The target was a YopX protein domain-containing protein: MKQIRLGDFIEVTERLDQESFFGQLIDIAPCIWARGDFLRLVDDAGNEVQVNTVNIDMINGTVVGEIIRNAHGFMYCEEKI

The starting binder was a nanobody, numbered sequentially along its chain: QVQLVETGGGLVQPGGSLKLSCAASGSSGIFSAMGWYRQAPGKQRELVATMWKNGVTISEDSVKGRFTISRDNAKNTVYLQMNSLKPEDTAVYYCNAWDRSSGTDGYWGQGTQVTVSS

In silico complex, binder last:
């Protein structure tokens, strides 16, 4: 498991379009209506963006298996065998 | 190559003030973000504040109203004015500068010690 903290810069690849972007993590909150959590980031143009963890394919080039919110941000692991 | 040099750390009494500076050299342009992180002994690094080149700032809740981040883009320099310092602010403060070419880590300084103690 790798820890990502508030203020870290990450590269996120989204499932639907396989588009990647860099963002600084500024918040994470649970999604009340569905599975997953919402990440709030500032992208490299300085705009706030929000992405649900269920729509994330990769973080920092690693295909994500599980994302777990915690007090410091979130932890993630590579998709298992 | 990019080098970041922090200055302004030291020993201060509770309620005191310090101003940290971080000058970047070796860059051909203005960084997208510059900021400050801190690490206390036995703790993990945490964000203190970031300023993006478009003027957007982000700061940790525990420092809001006490710490002010600013930049001088002509000098590639970021500042942290720290007021109303508390013992809990004791840490090594690291400067970070980030742009798309730096990858996810950005560039880091060596750190400057801030100690708040009576």
């Amino acid at each position: 498991m790798k820890q990502i903290r508030l203020g870290d810069f990450i590269e996120v690849t989204e499932r639907l379009d396989q588009e990647s972007f860099f963002g600084q993590l500024i918040d994470i909150a649970p999604c009340i209506w569905a599975r997953g959590d919402f990440l709030r980031l500032v992208d490299d143009a300085g705009n706030e963006v929000q992405v649900n963890t269920v729509n994330i394919d990769m973080i920092n080039g690693t295909v994500v298996g599980e994302i777990i919110r915690n007090a410091h941000g979130f932890m993630y692991c590579e998709e298992k065998i | 190559q990019v080098q970041l040099v922090e200055t302004g750390g030291g020993l201060v009494q509770p309620g005191g003030s310090l101003k940290l500076s971080c000058a970047a050299s070796g860059s051909s342009g203005i960084f997208s973000a510059m900021g400050w992180y801190r690490q206390a002994p036995g703790k993990q690094r945490e964000l203190v504040a970031t300023m993006w080149k478009n003027g957007v700032t982000i700061s940790e809740d525990s420092v809001k109203g006490r710490f002010t981040i600013s930049r001088d883009n002509a000098k590639n320099t970021v500042y942290l004015q720290m007021n109303s310092l508390k013992p809990e602010d004791t840490a090594v403060y690291y400067c970070n500068a980030w742009d798309r070419s730096s990858g996810t880590d950005g560039y880091w300084g060596q750190g400057t010690q801030v100690t708040v103690s009576s």

All structures and binding effects described here were computed, and none was measured.

Relative to the starting design, I58->R was predicted to strongly disfavor complex formation. In the binder's CDR2, I58 had rested against target I26 and V42. The variant could not be placed reliably, but a long, charged side chain plausibly suited this hydrophobic patch poorly.

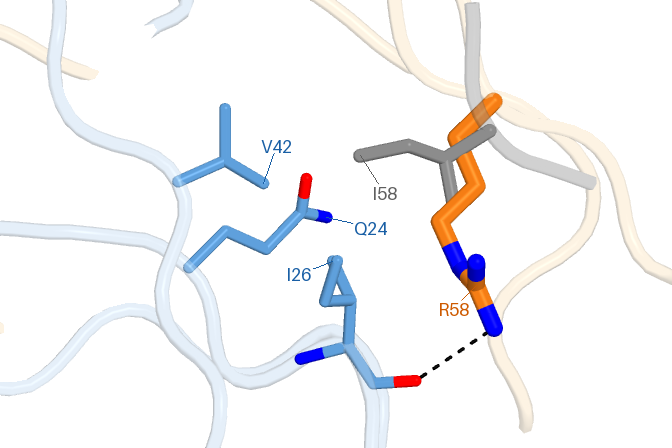
I58->R near target Q24, I26 and V42, with the old side chain gray, the new one orange and target residues blue. Dashes in these pictures mark polar contacts in a single prediction; the text follows the consensus of the predictions, so the two can differ.

The I58->T variant was modelled as binding far less tightly than the starting design. Its position on the target was also uncertain. Threonine keeps isoleucine's branching but is shorter and carries a hydroxyl, probably a poor match for target I26 and V42.

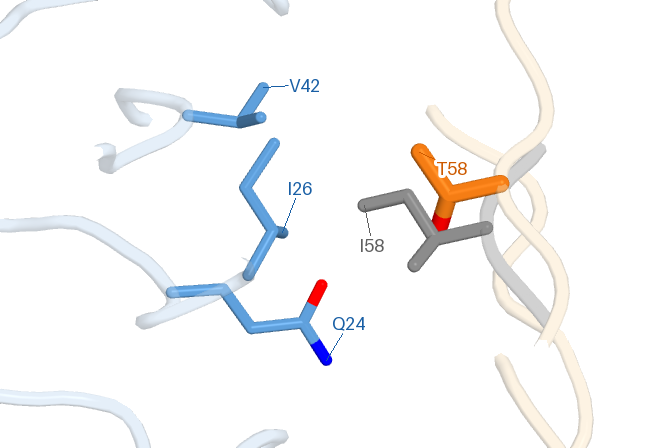
I58->T near target Q24, I26 and V42.

Together, W52->F and I58->V boosted predicted affinity, and this variant became the working design. In CDR2, F52 kept tryptophan's contacts with target F9, V42 and G46 but gave up Q24, D43 and D44, while V58 touched only target I26. Binder N54 gained a hydrogen bond to the target's A45 backbone, and binder S32 reached target D44. Smaller hydrophobic residues may have let the loop settle better, though neither mutation could be credited alone.

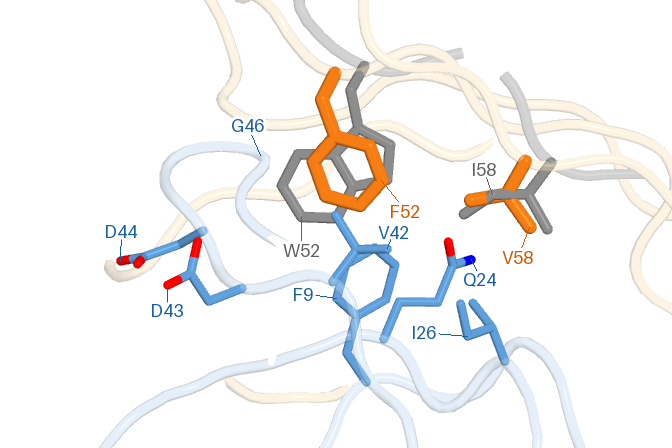
W52->F and I58->V with target F9, Q24, I26, V42, D43, D44 and G46.

With N54->S, predicted affinity sank below that of the working design. Binder N54 had hydrogen-bonded to the target's A45 backbone and lain against G46. Serine only grazed them, probably being too short to replace the amide.

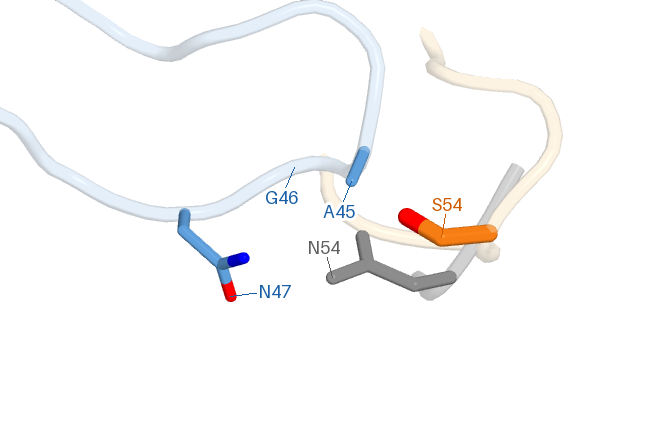
N54->S beside target A45, G46 and N47.

The mutation W98->N, in CDR3, left predicted affinity about unchanged and was not carried forward. Tryptophan had contacted target F9, F22 and D44, and asparagine retained the two phenylalanines. A new salt bridge between binder R100 and target E11 may have offset the lost contact.

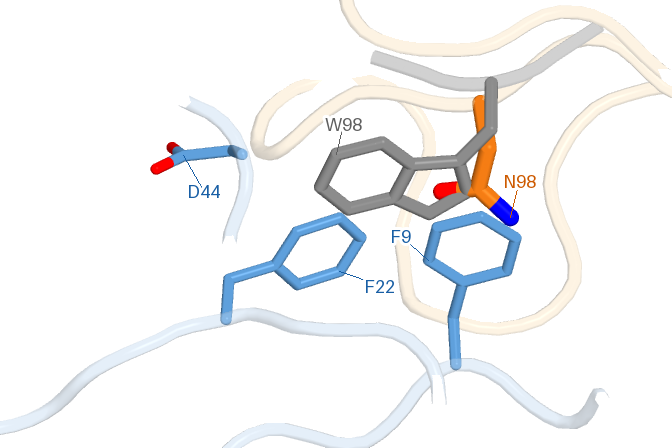
W98->N with target F9, F22 and D44.

Relative to the working design, S32->Y appeared in the model to greatly hinder complex formation. In CDR1, serine had touched only target D44, whereas tyrosine also reached F9 and F22. However, binder framework residues Y37 and Q44 lost their hydrogen bonds to target Q24 and R5, respectively. The bulky ring may have shifted the whole binder.

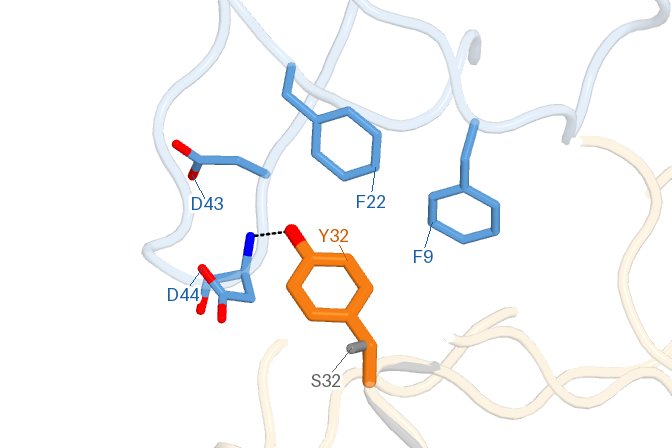
S32->Y with target F9, F22, D43 and D44, the old binder overlaid on the new pose.

The T50->P variant was predicted to bind much less tightly than the working design, and no dependable binding arrangement emerged. Binder T50 had sat against target Q24 and hydrogen-bonded to it. Proline lacks the hydroxyl and may also have distorted the start of CDR2.

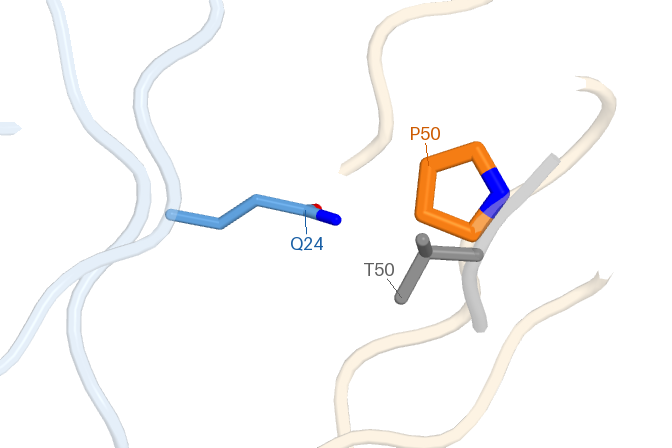
T50->P near target Q24, the variant overlaid on the earlier design's pose.

According to the model, F52->S sharply lowered affinity. Serine formed a hydrogen bond to the target's G46 backbone but abandoned F9 and V42. That bond apparently could not replace a ring covering hydrophobic surface.

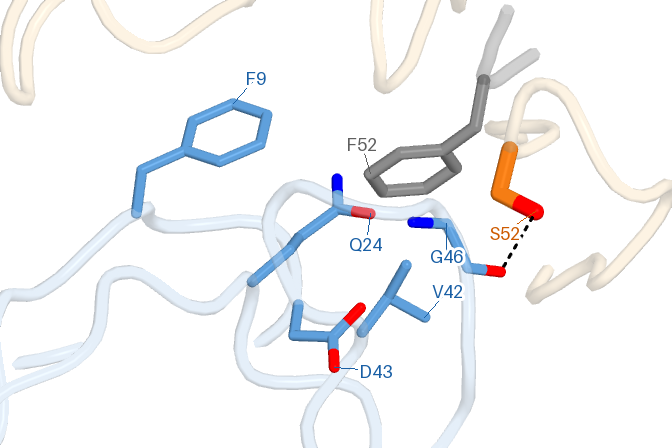
F52->S with target F9, Q24, V42, D43 and G46.

The W98->A variant's computed affinity fell below that of the working design. Alanine still touched target F9 but reached neither F22 nor D44. Since asparagine had been tolerated, the loss may have reflected too little reach rather than a need for an aromatic ring.

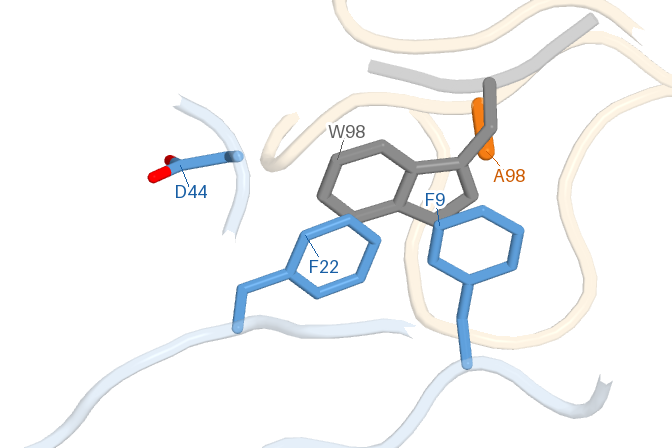
W98->A with target F9, F22 and D44.

The mutation G103->Y raised predicted affinity and was carried into the working design. This CDR3 glycine had made no lasting contact with the target. Tyrosine lay against target E11, F22 and N60 and hydrogen-bonded to E11. A ring with a polar tip seemed well matched to this mixed aromatic and polar surface.

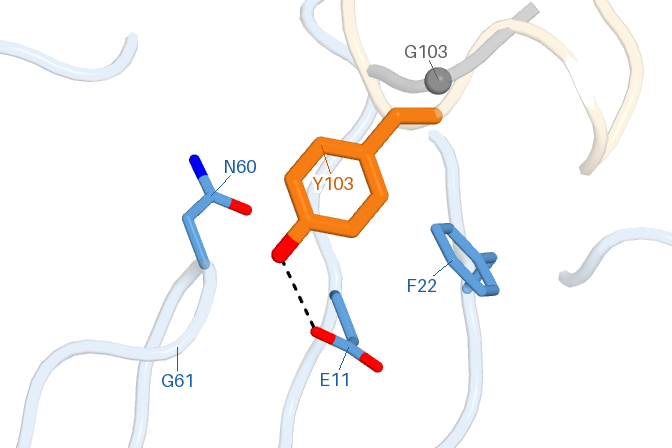
G103->Y with target E11, F22, N60 and G61.

Relative to the new working design, W98->M was predicted to strongly disfavor the complex. Methionine kept target F9 and F22 but lost D44, and binder Y103 lost its contact with target F22. Asparagine had kept the same partners without penalty before Y103 was introduced, so methionine's own contacts did not explain the large drop.

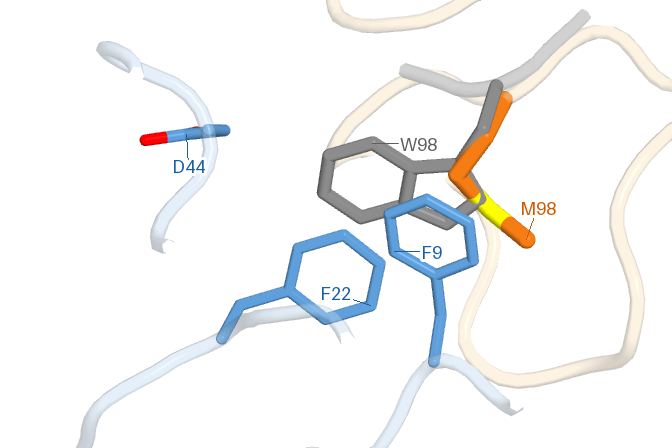
W98->M with target F9, F22 and D44.

The F52->R variant was modelled as binding far more weakly than the working design. Arginine kept target F9, formed a salt bridge with D44 and hydrogen-bonded to the V42 and D43 backbone, but no longer packed against V42 or G46. Binder Y37 and N54 lost their hydrogen bonds to target Q24 and A45, respectively. The new polar contacts seemingly came at the expense of the surrounding fit.

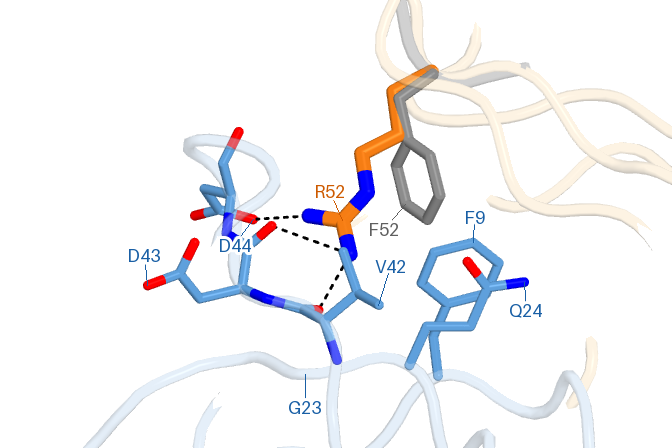
F52->R with target F9, G23, Q24, V42, D43 and D44, the old binder overlaid on the new pose.

In the model, A33->I combined with F52->I greatly reduced affinity and left the binder's placement uncertain. Both original residues had touched target F9. Crowding at position 33 or loss of the flat ring at 52 could have been responsible, but the effects could not be separated.

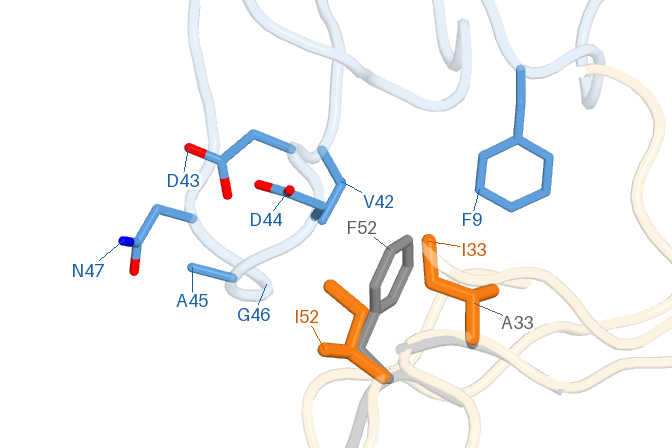
A33->I and F52->I near target F9 and V42 through N47, the variant overlaid on the earlier design's pose.

The F52->H variant's predicted affinity stayed roughly level with that of the working design, which retained F52. Histidine lost target F9 but kept V42 and G46 and added a hydrogen bond to Q24. Unlike serine or arginine, it preserved a compact, flat ring, which may explain why it was tolerated.

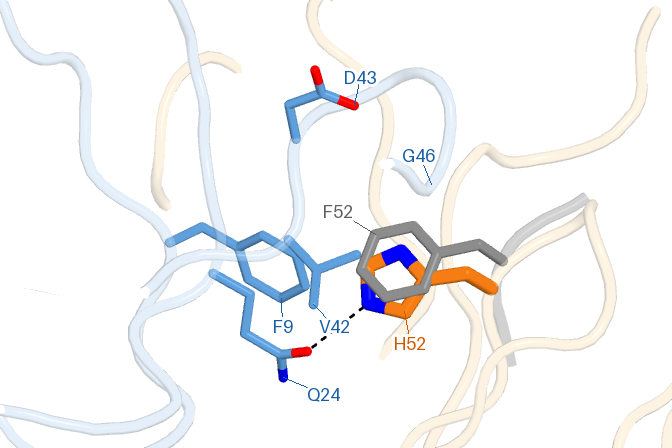
F52->H with target F9, Q24, V42, D43 and G46.

The pair F52->W and R100->Y lowered predicted affinity substantially. Tryptophan kept target F9 and V42 and exchanged G46 for D43 and D44. In CDR3, tyrosine still touched target F22 but could not reproduce arginine's salt bridge with D44. Binder V58 also lost contact with target I26. Either the missing charge or the larger ring could have contributed.

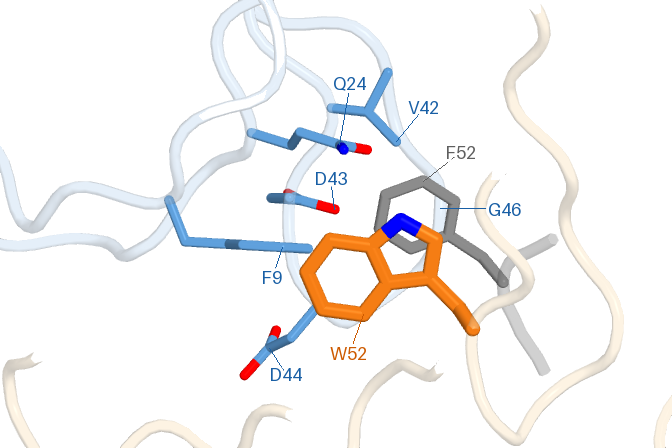
F52->W with target F9, Q24, V42, D43, D44 and G46.

Relative to the working design, V58->P with T104->N was computed to disfavor complex formation heavily, and the variant had no reliable pose. Binder V58 had contacted target I26, and binder T104 had contacted target F9, I10 and F22. Proline may have strained the backbone, and asparagine may have been too polar for that patch, but neither was tested alone.

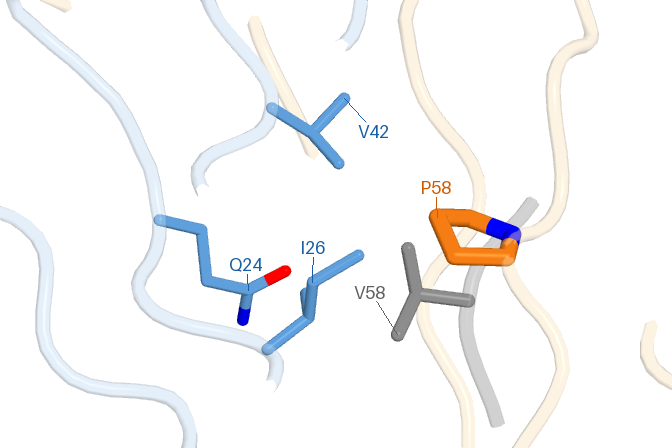
V58->P near target Q24, I26 and V42.

The N54->Y variant was predicted to bind much less tightly than the working design. Tyrosine lost asparagine's hydrogen bond to the target's A45 backbone and its contact with G46, merely brushing D44. As with serine, the result suggested that asparagine's length and amide suited this target loop.

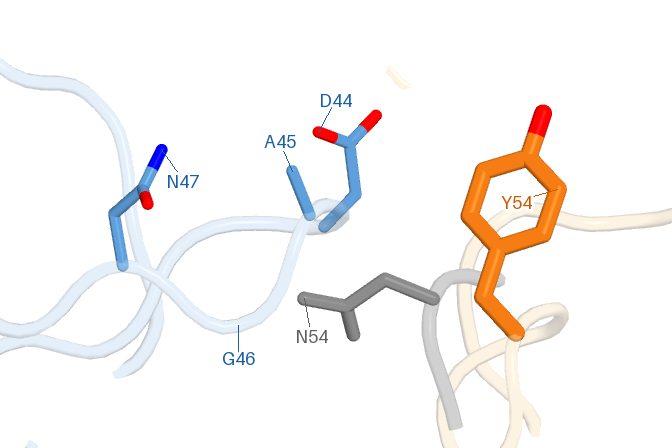
N54->Y beside target D44, A45, G46 and N47.

According to the model, S102->T improved affinity, and it joined the working design. Neither residue at this CDR3 position made steady contact with the target, but neighboring binder Y103 gained a hydrogen bond to the target's G61 backbone. The branched threonine may have helped indirectly by adjusting the loop's shape.

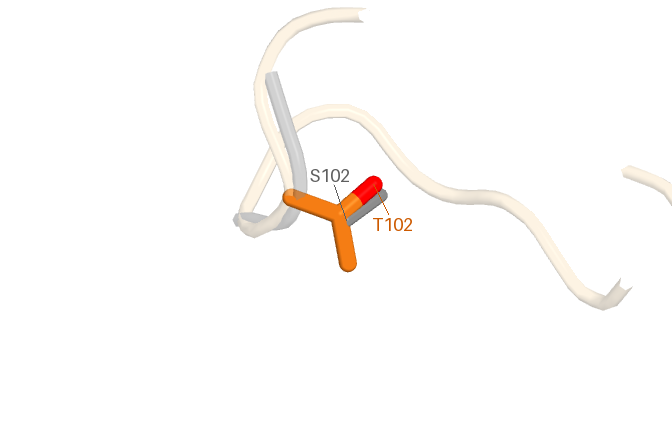
S102->T, with no target residue close enough to be drawn.

The best design carried W52->F, I58->V, S102->T and G103->Y. It had a confidently modelled interface and was predicted to bind far better than the starting nanobody.

Its sequence was: QVQLVETGGGLVQPGGSLKLSCAASGSSGIFSAMGWYRQAPGKQRELVATMFKNGVTVSEDSVKGRFTISRDNAKNTVYLQMNSLKPEDTAVYYCNAWDRSTYTDGYWGQGTQVTVSS

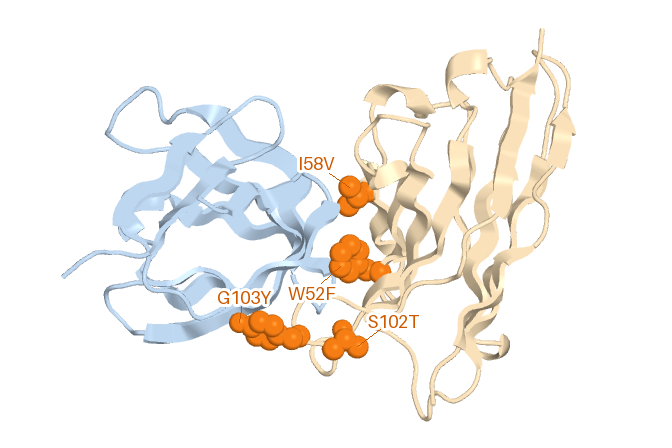
The whole final complex, with the target pale blue, the binder pale orange and side chains that differ from the start as orange spheres.

For this target, the predictions favored covering the hydrophobic surface at F9, F22, I26 and V42 while satisfying nearby polar groups. In the binder's CDR2, that meant a compact ring at 52, either phenylalanine or histidine, a small hydrophobic residue at 58, T50 bonding to target Q24, and N54 bonding to the target backbone at A45 and G46. Framework Y37 added hydrogen bonds to target G7 and Q24.

In CDR3, the favored design placed W98 against target F9, F22 and D44, paired R100 with target D44, and set T104 against target F9 and I10. Tyrosine at 103, apparently helped by T102, extended the interface to target E11, N60 and G61.

The predictions argued against bulk at binder position 32, proline at 50, serine or arginine at 52, serine or tyrosine at 54, arginine or threonine at 58, and alanine or methionine at 98. New contacts were often a poor bargain when established ones were lost elsewhere.